Target, a DeoR family transcriptional regulator from Oscillospiraceae (possibly a single domain of it): MENKSIEEIANSQKNFLSTKEVAAVLGISPLTFRRRVEEYAELFPIERVGRIYRIPKEPFIAYVRTGKAHK

Starting binder, a nanobody (VHH) of 125 residues: EVQLLESGGGLVQPGGSLRLSCAASGRTSSLFAMGWFRQAPGKGREFVATIRWLSGKTYYGDSVKGRFTISRDNSKNTAYLQMNSLRAEDTAVYYCAASAGLFPHFTLAEDYQYWGQGTQVTVSS

Predicted structure:
Amino acid sequence: MENKSIEEIANSQKNFLSTKEVAAVLGISPLTFRRRVEEYAELFPIERVGRIYRIPKEPFIAYVRTGKAHK
Amino acid sequence: EVQLLESGGGLVQPGGSLRLSCAASGRTSSLFAMGWFRQAPGKGREFVATIRWLSGKTYYGDSVKGRFTISRDNSKNTAYLQMNSLRAEDTAVYYCAASAGLFPHFTLAEDYQYWGQGTQVTVSS
């Protein structure tokens, strides 16, 4: 389950992920992710560009795989 | 679509040990964590322990740290809670829970979508 979504993203050429992509990997809604964004920001980098969040791919994948914070 | 079957509860003397089991069936490939909460009479549900399914990372409530150990057997889709040095205040109904979302800490009951029926643990002389 986690491996399907995270493997697709890990194999992509993207450097950054959207809120929608991250929420899909996490198994939650984009709204749930946004409501808890400050908690997730303690675990992996989240950049705010204007009104939009973008998430560096590699630290996020490392967090999902290990359970440890990655910056 | 995920069912949780709990076992292992019972009556035990202070200082004794029990091991709870929680077997998951159904669409278990979607699970990110399994854990336990407990509810004593007249109290709210209290977080006990959880284990992340992929990494094996564990989290414990402060009241049980050092005494309880959560573990898993991925081949059986089963989590275990080894409870040592039991005290009267550990008396409660213990609920197994499983989460289909990856949350920061898994310490809130709302982080869990699937719940077992509960098993009574009674610590009494």

The site was mostly helical, taking in the target's Val25 and Leu26, a stretch from Thr32 to Leu43, and Tyr63 to Thr66, along with loop residues Gly27, Ile28 and Gly67. All three of the nanobody's CDRs reached it. Residues are numbered sequentially along each chain, without an antibody numbering scheme.

Every complex described here was modeled, and every outcome was a prediction from those models, not a measurement. Each candidate was compared with the parent sequence, meaning the best design up to that point.

## Candidate 1: R52F

In CDR2, the binder's Arg52 hydrogen-bonded to the backbone of the target's Val64 and lay against Gly67. Replacing it with phenylalanine was predicted to be very harmful. The model could no longer place the binder with confidence. A phenyl ring cannot donate that hydrogen bond, which may have cost CDR2 its anchor.

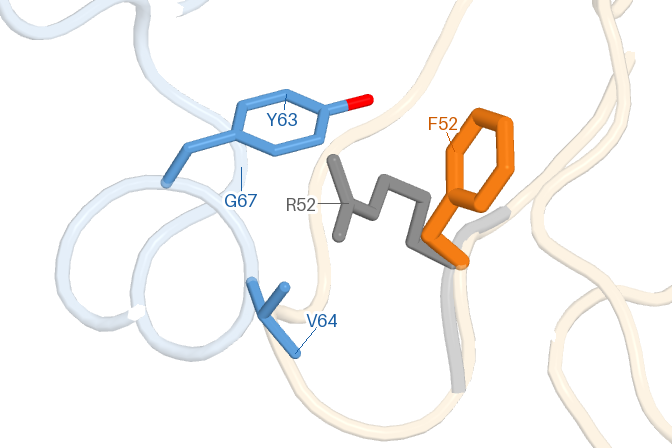
R52F laid onto the parent's pose near target Tyr63, Val64 and Gly67, with the old side chain gray, the new one orange and target residues blue. Only one of the repeated predictions is pictured each time, with dashes for its possible hydrogen bonds; only those that persist from model to model count as bonds in the text.

## Candidate 2: P104I

Isoleucine took the place of CDR3's Pro104, which rested on the target's Glu39, Tyr40 and Leu43. The predicted effect was strongly negative, and no reliable pose emerged. Isoleucine is also nonpolar, so the likely problem was losing proline's compact shape or its restraint on the loop backbone.

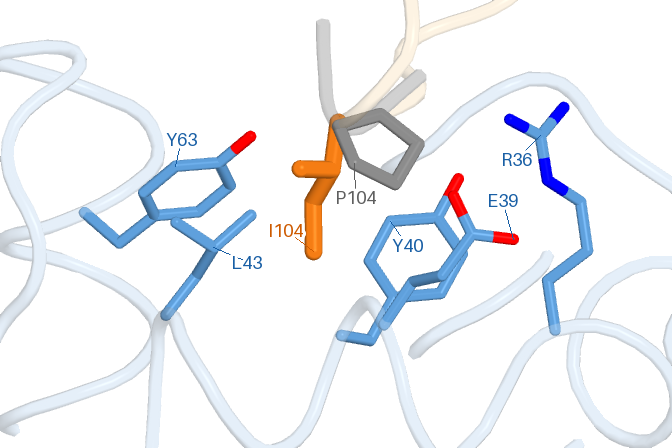
P104I overlaid on the parent's pose, with target Arg36, Glu39, Tyr40, Leu43 and Tyr63.

## Candidate 3: F32N

The binder's Phe32, in CDR1, leaned on the target's Leu26. Asparagine here brought a large predicted loss and left the binding mode uncertain. A polar amide was probably a poor neighbor for the nonpolar leucine.

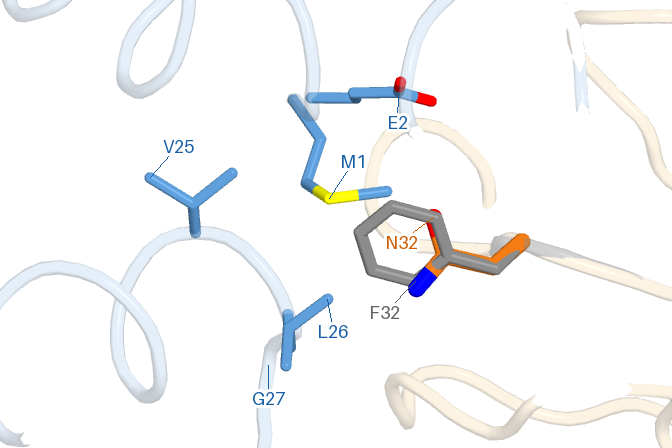
F32N placed on the parent's pose, with target Met1, Glu2, Val25, Leu26 and Gly27.

## Candidate 4: A100R

Ala100 in CDR3 only grazed the target's Leu26 and Gly27. Changing it to arginine was predicted to be helpful, and this candidate became the parent sequence. The arginine made the same faint contacts, so they did not explain the gain. A position at the rim could plausibly leave room for a long, charged side chain.

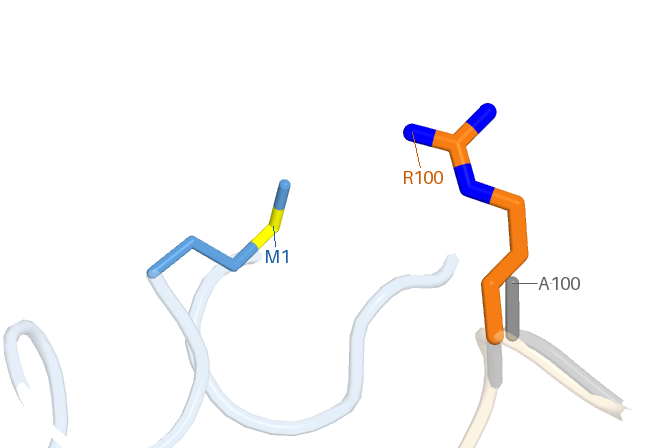
A100R, shown with the target's Met1.

## Candidate 5: F103L

In the new parent, CDR3's Phe103 sat against the target's Ile28 and Arg36. Substituting leucine was predicted to destabilize the complex severely, and the model settled on no trustworthy arrangement. Leucine kept the hydrophobic character but may have lacked the reach and flat face of a ring.

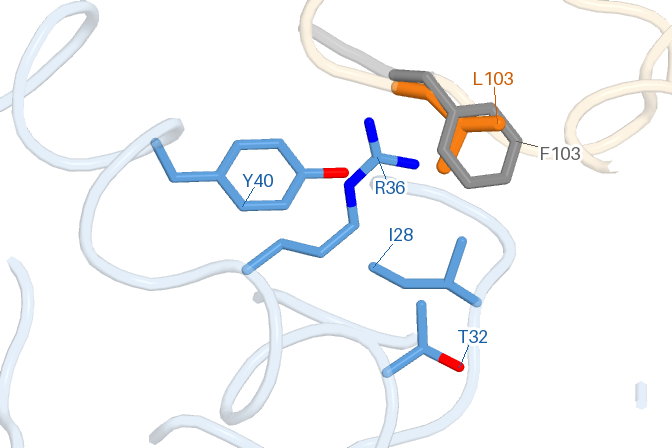
F103L beside target Ile28, Thr32, Arg36 and Tyr40.

## Candidate 6: L54E

Leu54 in CDR2, which had no consistent contact with the target, became glutamate. The result was a predicted gain, and the replacement was carried forward alongside A100R.

Glu54 found no steady partner either, and the binder's Pro104 lost its contact with target Leu43, so the contacts offered no explanation. In general, a charged group suits a solvent-facing position better than an unused hydrophobic one, which may have applied here.

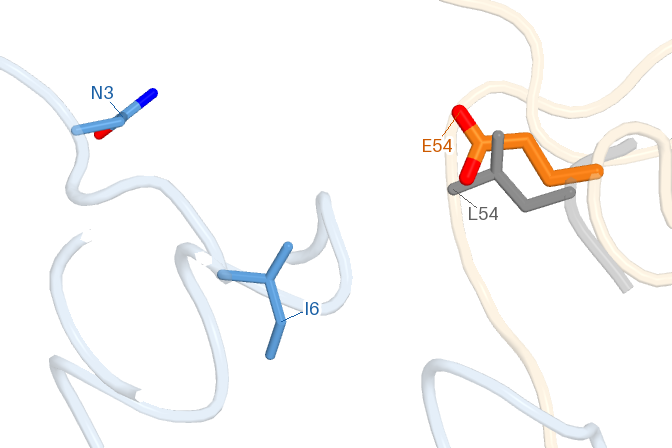
L54E, shown with target Asn3 and Ile6.

## Candidate 7: S55I

The binder's Ser55, also in CDR2, touched the target's Thr66. With isoleucine in its place the predicted effect was positive, and the parent sequence now held A100R, L54E and S55I.

Ile55 still lay against Thr66, probably offering the threonine's methyl group more nonpolar surface than serine had. Elsewhere, the binder's Pro104 regained target Leu43, while Arg52 stopped resting on target Gly67.

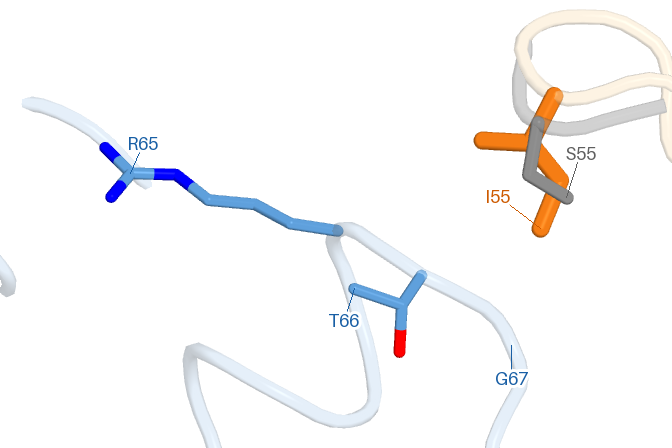
S55I next to target Arg65, Thr66 and Gly67.

## Candidate 8: R52P

The binder's Arg52, still hydrogen-bonded to the backbone of target Val64, was changed to proline. A large loss was predicted.

Pro52 made no lasting contact with the target. The binder's Phe32 also came away from Leu26, Ile55 left Thr66, and Lys57 lost a hydrogen bond that it made to the Gly67 backbone in the parent. Beyond removing the donor, proline may have distorted CDR2, which would account for the spread to its neighbors.

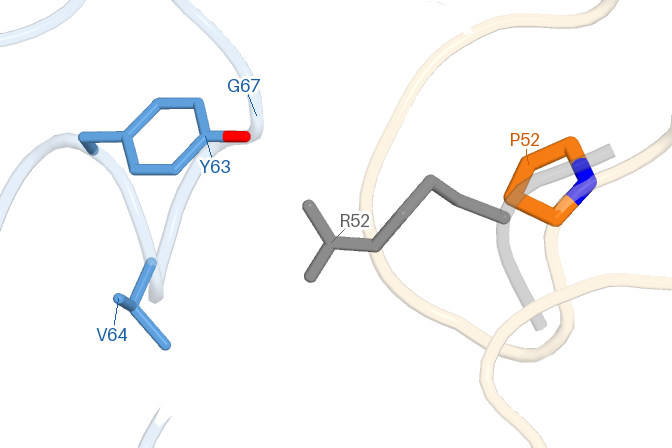
R52P near target Tyr63, Val64 and Gly67.

## Candidate 9: D111Y

CDR3's Asp111 formed a salt bridge with the target's Arg36. Tyrosine at this position was predicted to be highly damaging, and the complex could not be modeled confidently. The neutral, bulky ring could not supply the countercharge, suggesting that the ion pair helped hold CDR3 in place.

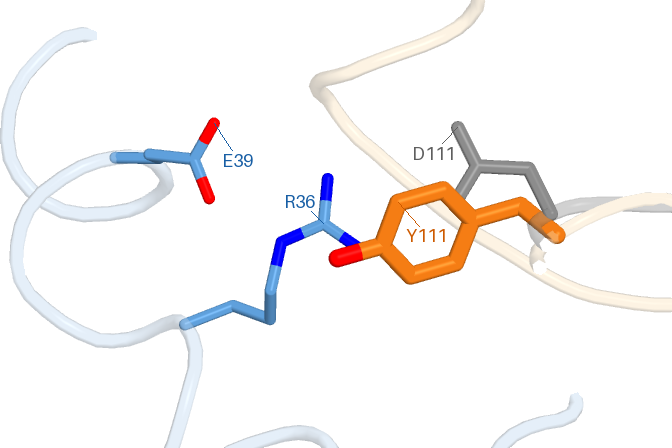
D111Y superimposed on the parent's pose, with target Arg36 and Glu39.

## Candidate 10: R52Y

Here tyrosine replaced the binder's Arg52, the hydrogen-bond partner of the target's Val64 backbone. This was predicted to destabilize the complex greatly.

Tyr52 settled against target Gly67 without bonding to Val64, and the binder's Lys57 no longer packed on Gly67. Tyrosine has a donor, but its rigid ring apparently could not deliver it where the flexible arginine did. All three replacements at this position had given up that bond and fared badly.

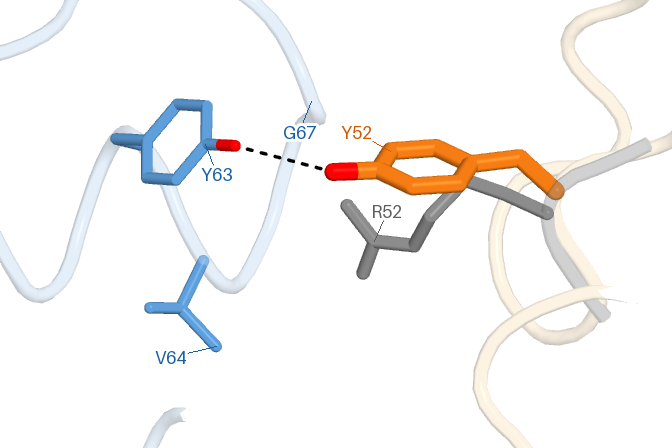
R52Y with the target's Tyr63, Val64 and Gly67.

## Candidate 11: P104G

The binder's Pro104, nestled against target Glu39, Tyr40 and Leu43, was reduced to glycine. The predicted loss was severe, with no dependable pose. Glycine removed the packing surface and freed the backbone. Since the larger isoleucine had also done poorly, the position seemed to need proline's particular geometry.

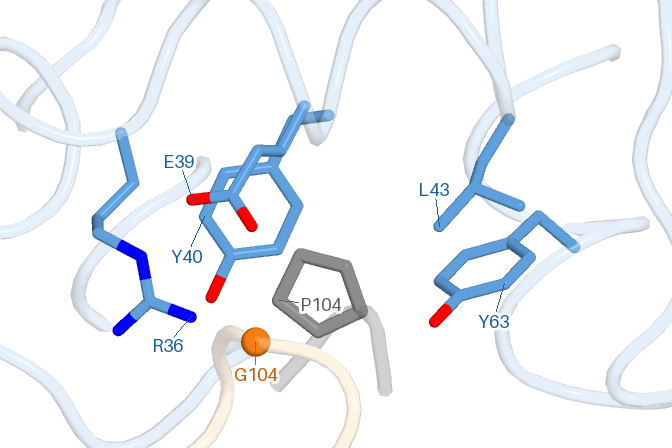
P104G laid over the parent's pose, with target Arg36, Glu39, Tyr40, Leu43 and Tyr63.

## Candidate 12: F32A

Phe32, the CDR1 contact with the target's Leu26, was trimmed to alanine. This was predicted to be harmless but no improvement, so the parent sequence was kept.

Ala32 had no steady target contact. The binder's Leu102 lost its packing on Tyr63 and Val64, and Pro104 lost Leu43, while Ile55 picked up the target's Arg65. The contacts did not explain why so much change mattered so little. The ring appeared dispensable in this parent, so asparagine's earlier penalty may have come from its polarity or from the different background.

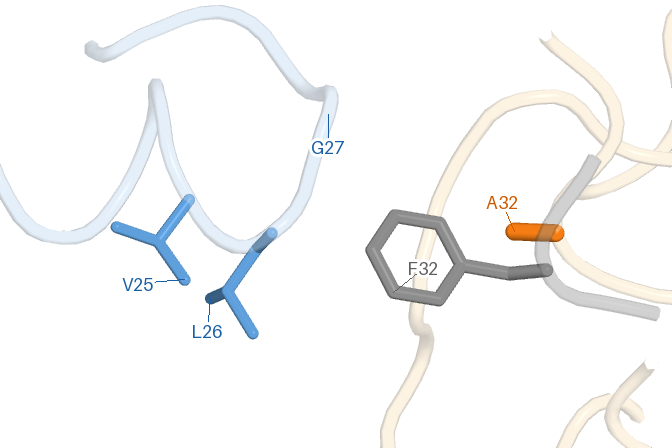
F32A beside target Val25, Leu26 and Gly27.

## Candidate 13: L102F

CDR3's Leu102 packed against the target's Leu26, Tyr63 and Val64, and its backbone hydrogen-bonded to Tyr40 and to the backbone of Leu26. Enlarging it to phenylalanine had a sharply negative predicted effect.

Phe102 kept all of those contacts, but the binder's Arg52 lost its hydrogen bond to Val64. Both binder residues relied on that valine, so the larger ring may have crowded the shared space. A residue can keep its own contacts and still cost a neighbor an important one.

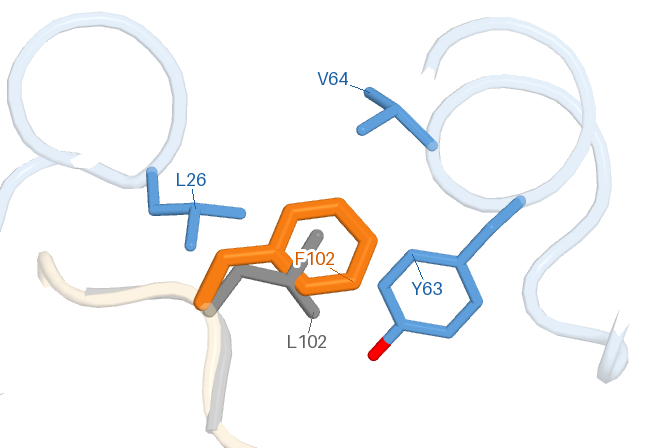
L102F among target Leu26, Tyr63 and Val64.

## Candidate 14: F103L

Leucine again replaced the binder's Phe103, this time in a parent carrying L54E and S55I, where the ring rested on target Ile28. It was predicted to be harmful, though less so than before.

Leu103 merely brushed the target's Ile28, Arg36, Tyr40 and Tyr63. Next door, Pro104 gained contact with Arg36 and lost Leu43. The smaller side chain probably underfilled the space, fitting the losses in both backgrounds.

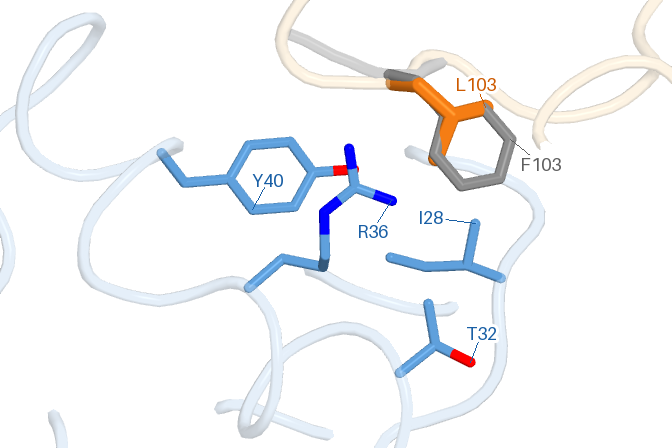
F103L in this parent, with target Ile28, Thr32, Arg36 and Tyr40.

## Candidate 15: F103Y

The same Phe103, lying on the target's Ile28, was changed to tyrosine. The predicted effect was about neutral, and the parent stayed in place.

Tyr103 preserved the Ile28 contact, although the binder's Pro104 slipped off target Leu43. Set beside the leucine results, this suggested that the aromatic ring was what mattered, with the hydroxyl tolerated but adding no evident benefit.

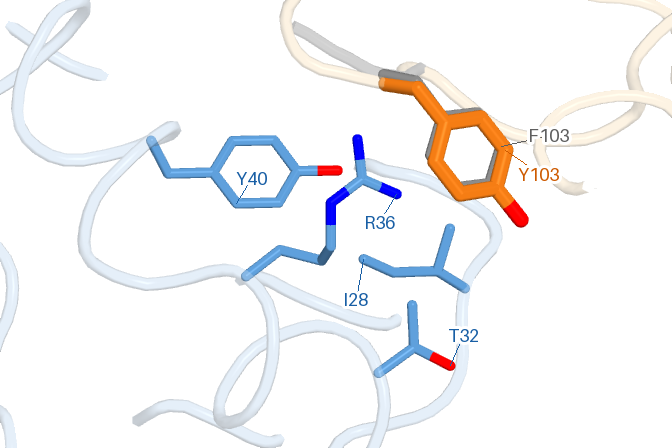
F103Y near target Ile28, Thr32, Arg36 and Tyr40.

## Candidate 16: L102W

Tryptophan replaced the binder's Leu102, which sat among target Leu26, Tyr63 and Val64 with backbone hydrogen bonds to Leu26 and Tyr40. It was predicted to be very harmful.

Trp102 kept those bonds and added one to Tyr63, but no longer packed on Val64. The binder's Phe32 gained target Gly27, while in CDR2 Ile55 lost Thr66 and Lys57 lost both its packing and its hydrogen bond to Gly67. As with phenylalanine, extra bulk seemed to dislodge CDR2, and the new contacts did not compensate.

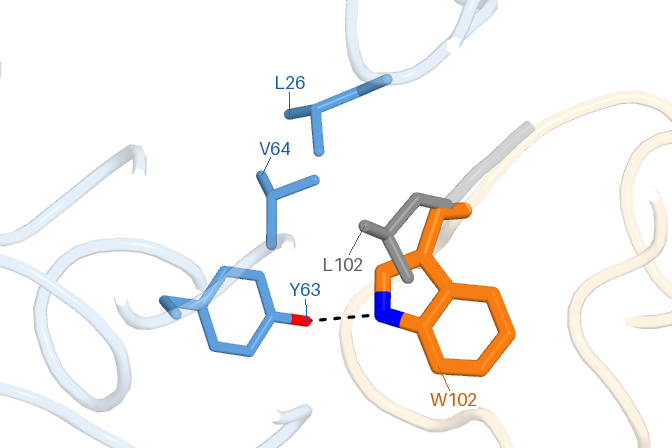
L102W with target Leu26, Tyr63 and Val64.

## The resulting design

The best design overall was candidate 7, carrying A100R, L54E and S55I: EVQLLESGGGLVQPGGSLRLSCAASGRTSSLFAMGWFRQAPGKGREFVATIRWEIGKTYYGDSVKGRFTISRDNSKNTAYLQMNSLRAEDTAVYYCAASRGLFPHFTLAEDYQYWGQGTQVTVSS

It was predicted to bind far better than the starting nanobody, and its interface was modeled with confidence.

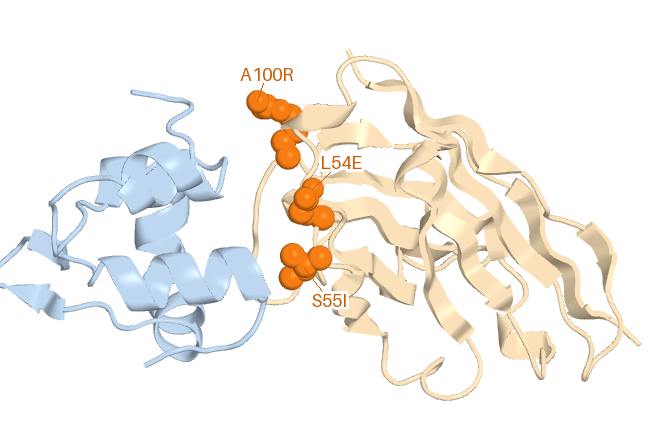
The whole final complex, with the target pale blue, the binder pale orange and the side chains that differ from the start as orange spheres.

## What this target wanted from a binder

The predictions favored a closely fitted CDR3. That meant leucine at 102 against the target's Leu26, Tyr63 and Val64, phenylalanine or tyrosine at 103 against Ile28, and proline at 104 against Glu39, Tyr40 and Leu43. They also favored two polar anchors, the binder's Asp111 paired with target Arg36 and its Arg52 bonded to the Val64 backbone. The binder's Lys57 added a bond to the Gly67 backbone, though it was never varied.

The predicted gains came at the edges, from a larger nonpolar side chain at 55 against target Thr66, and from Arg100 and Glu54, which had little or no direct contact. Position 32 accepted phenylalanine or alanine.

The changes to avoid, by these predictions, were large aromatics at 102, leucine at 103, isoleucine or glycine at 104, asparagine at 32, and replacements that gave up the hydrogen bond at 52 or the salt bridge at 111.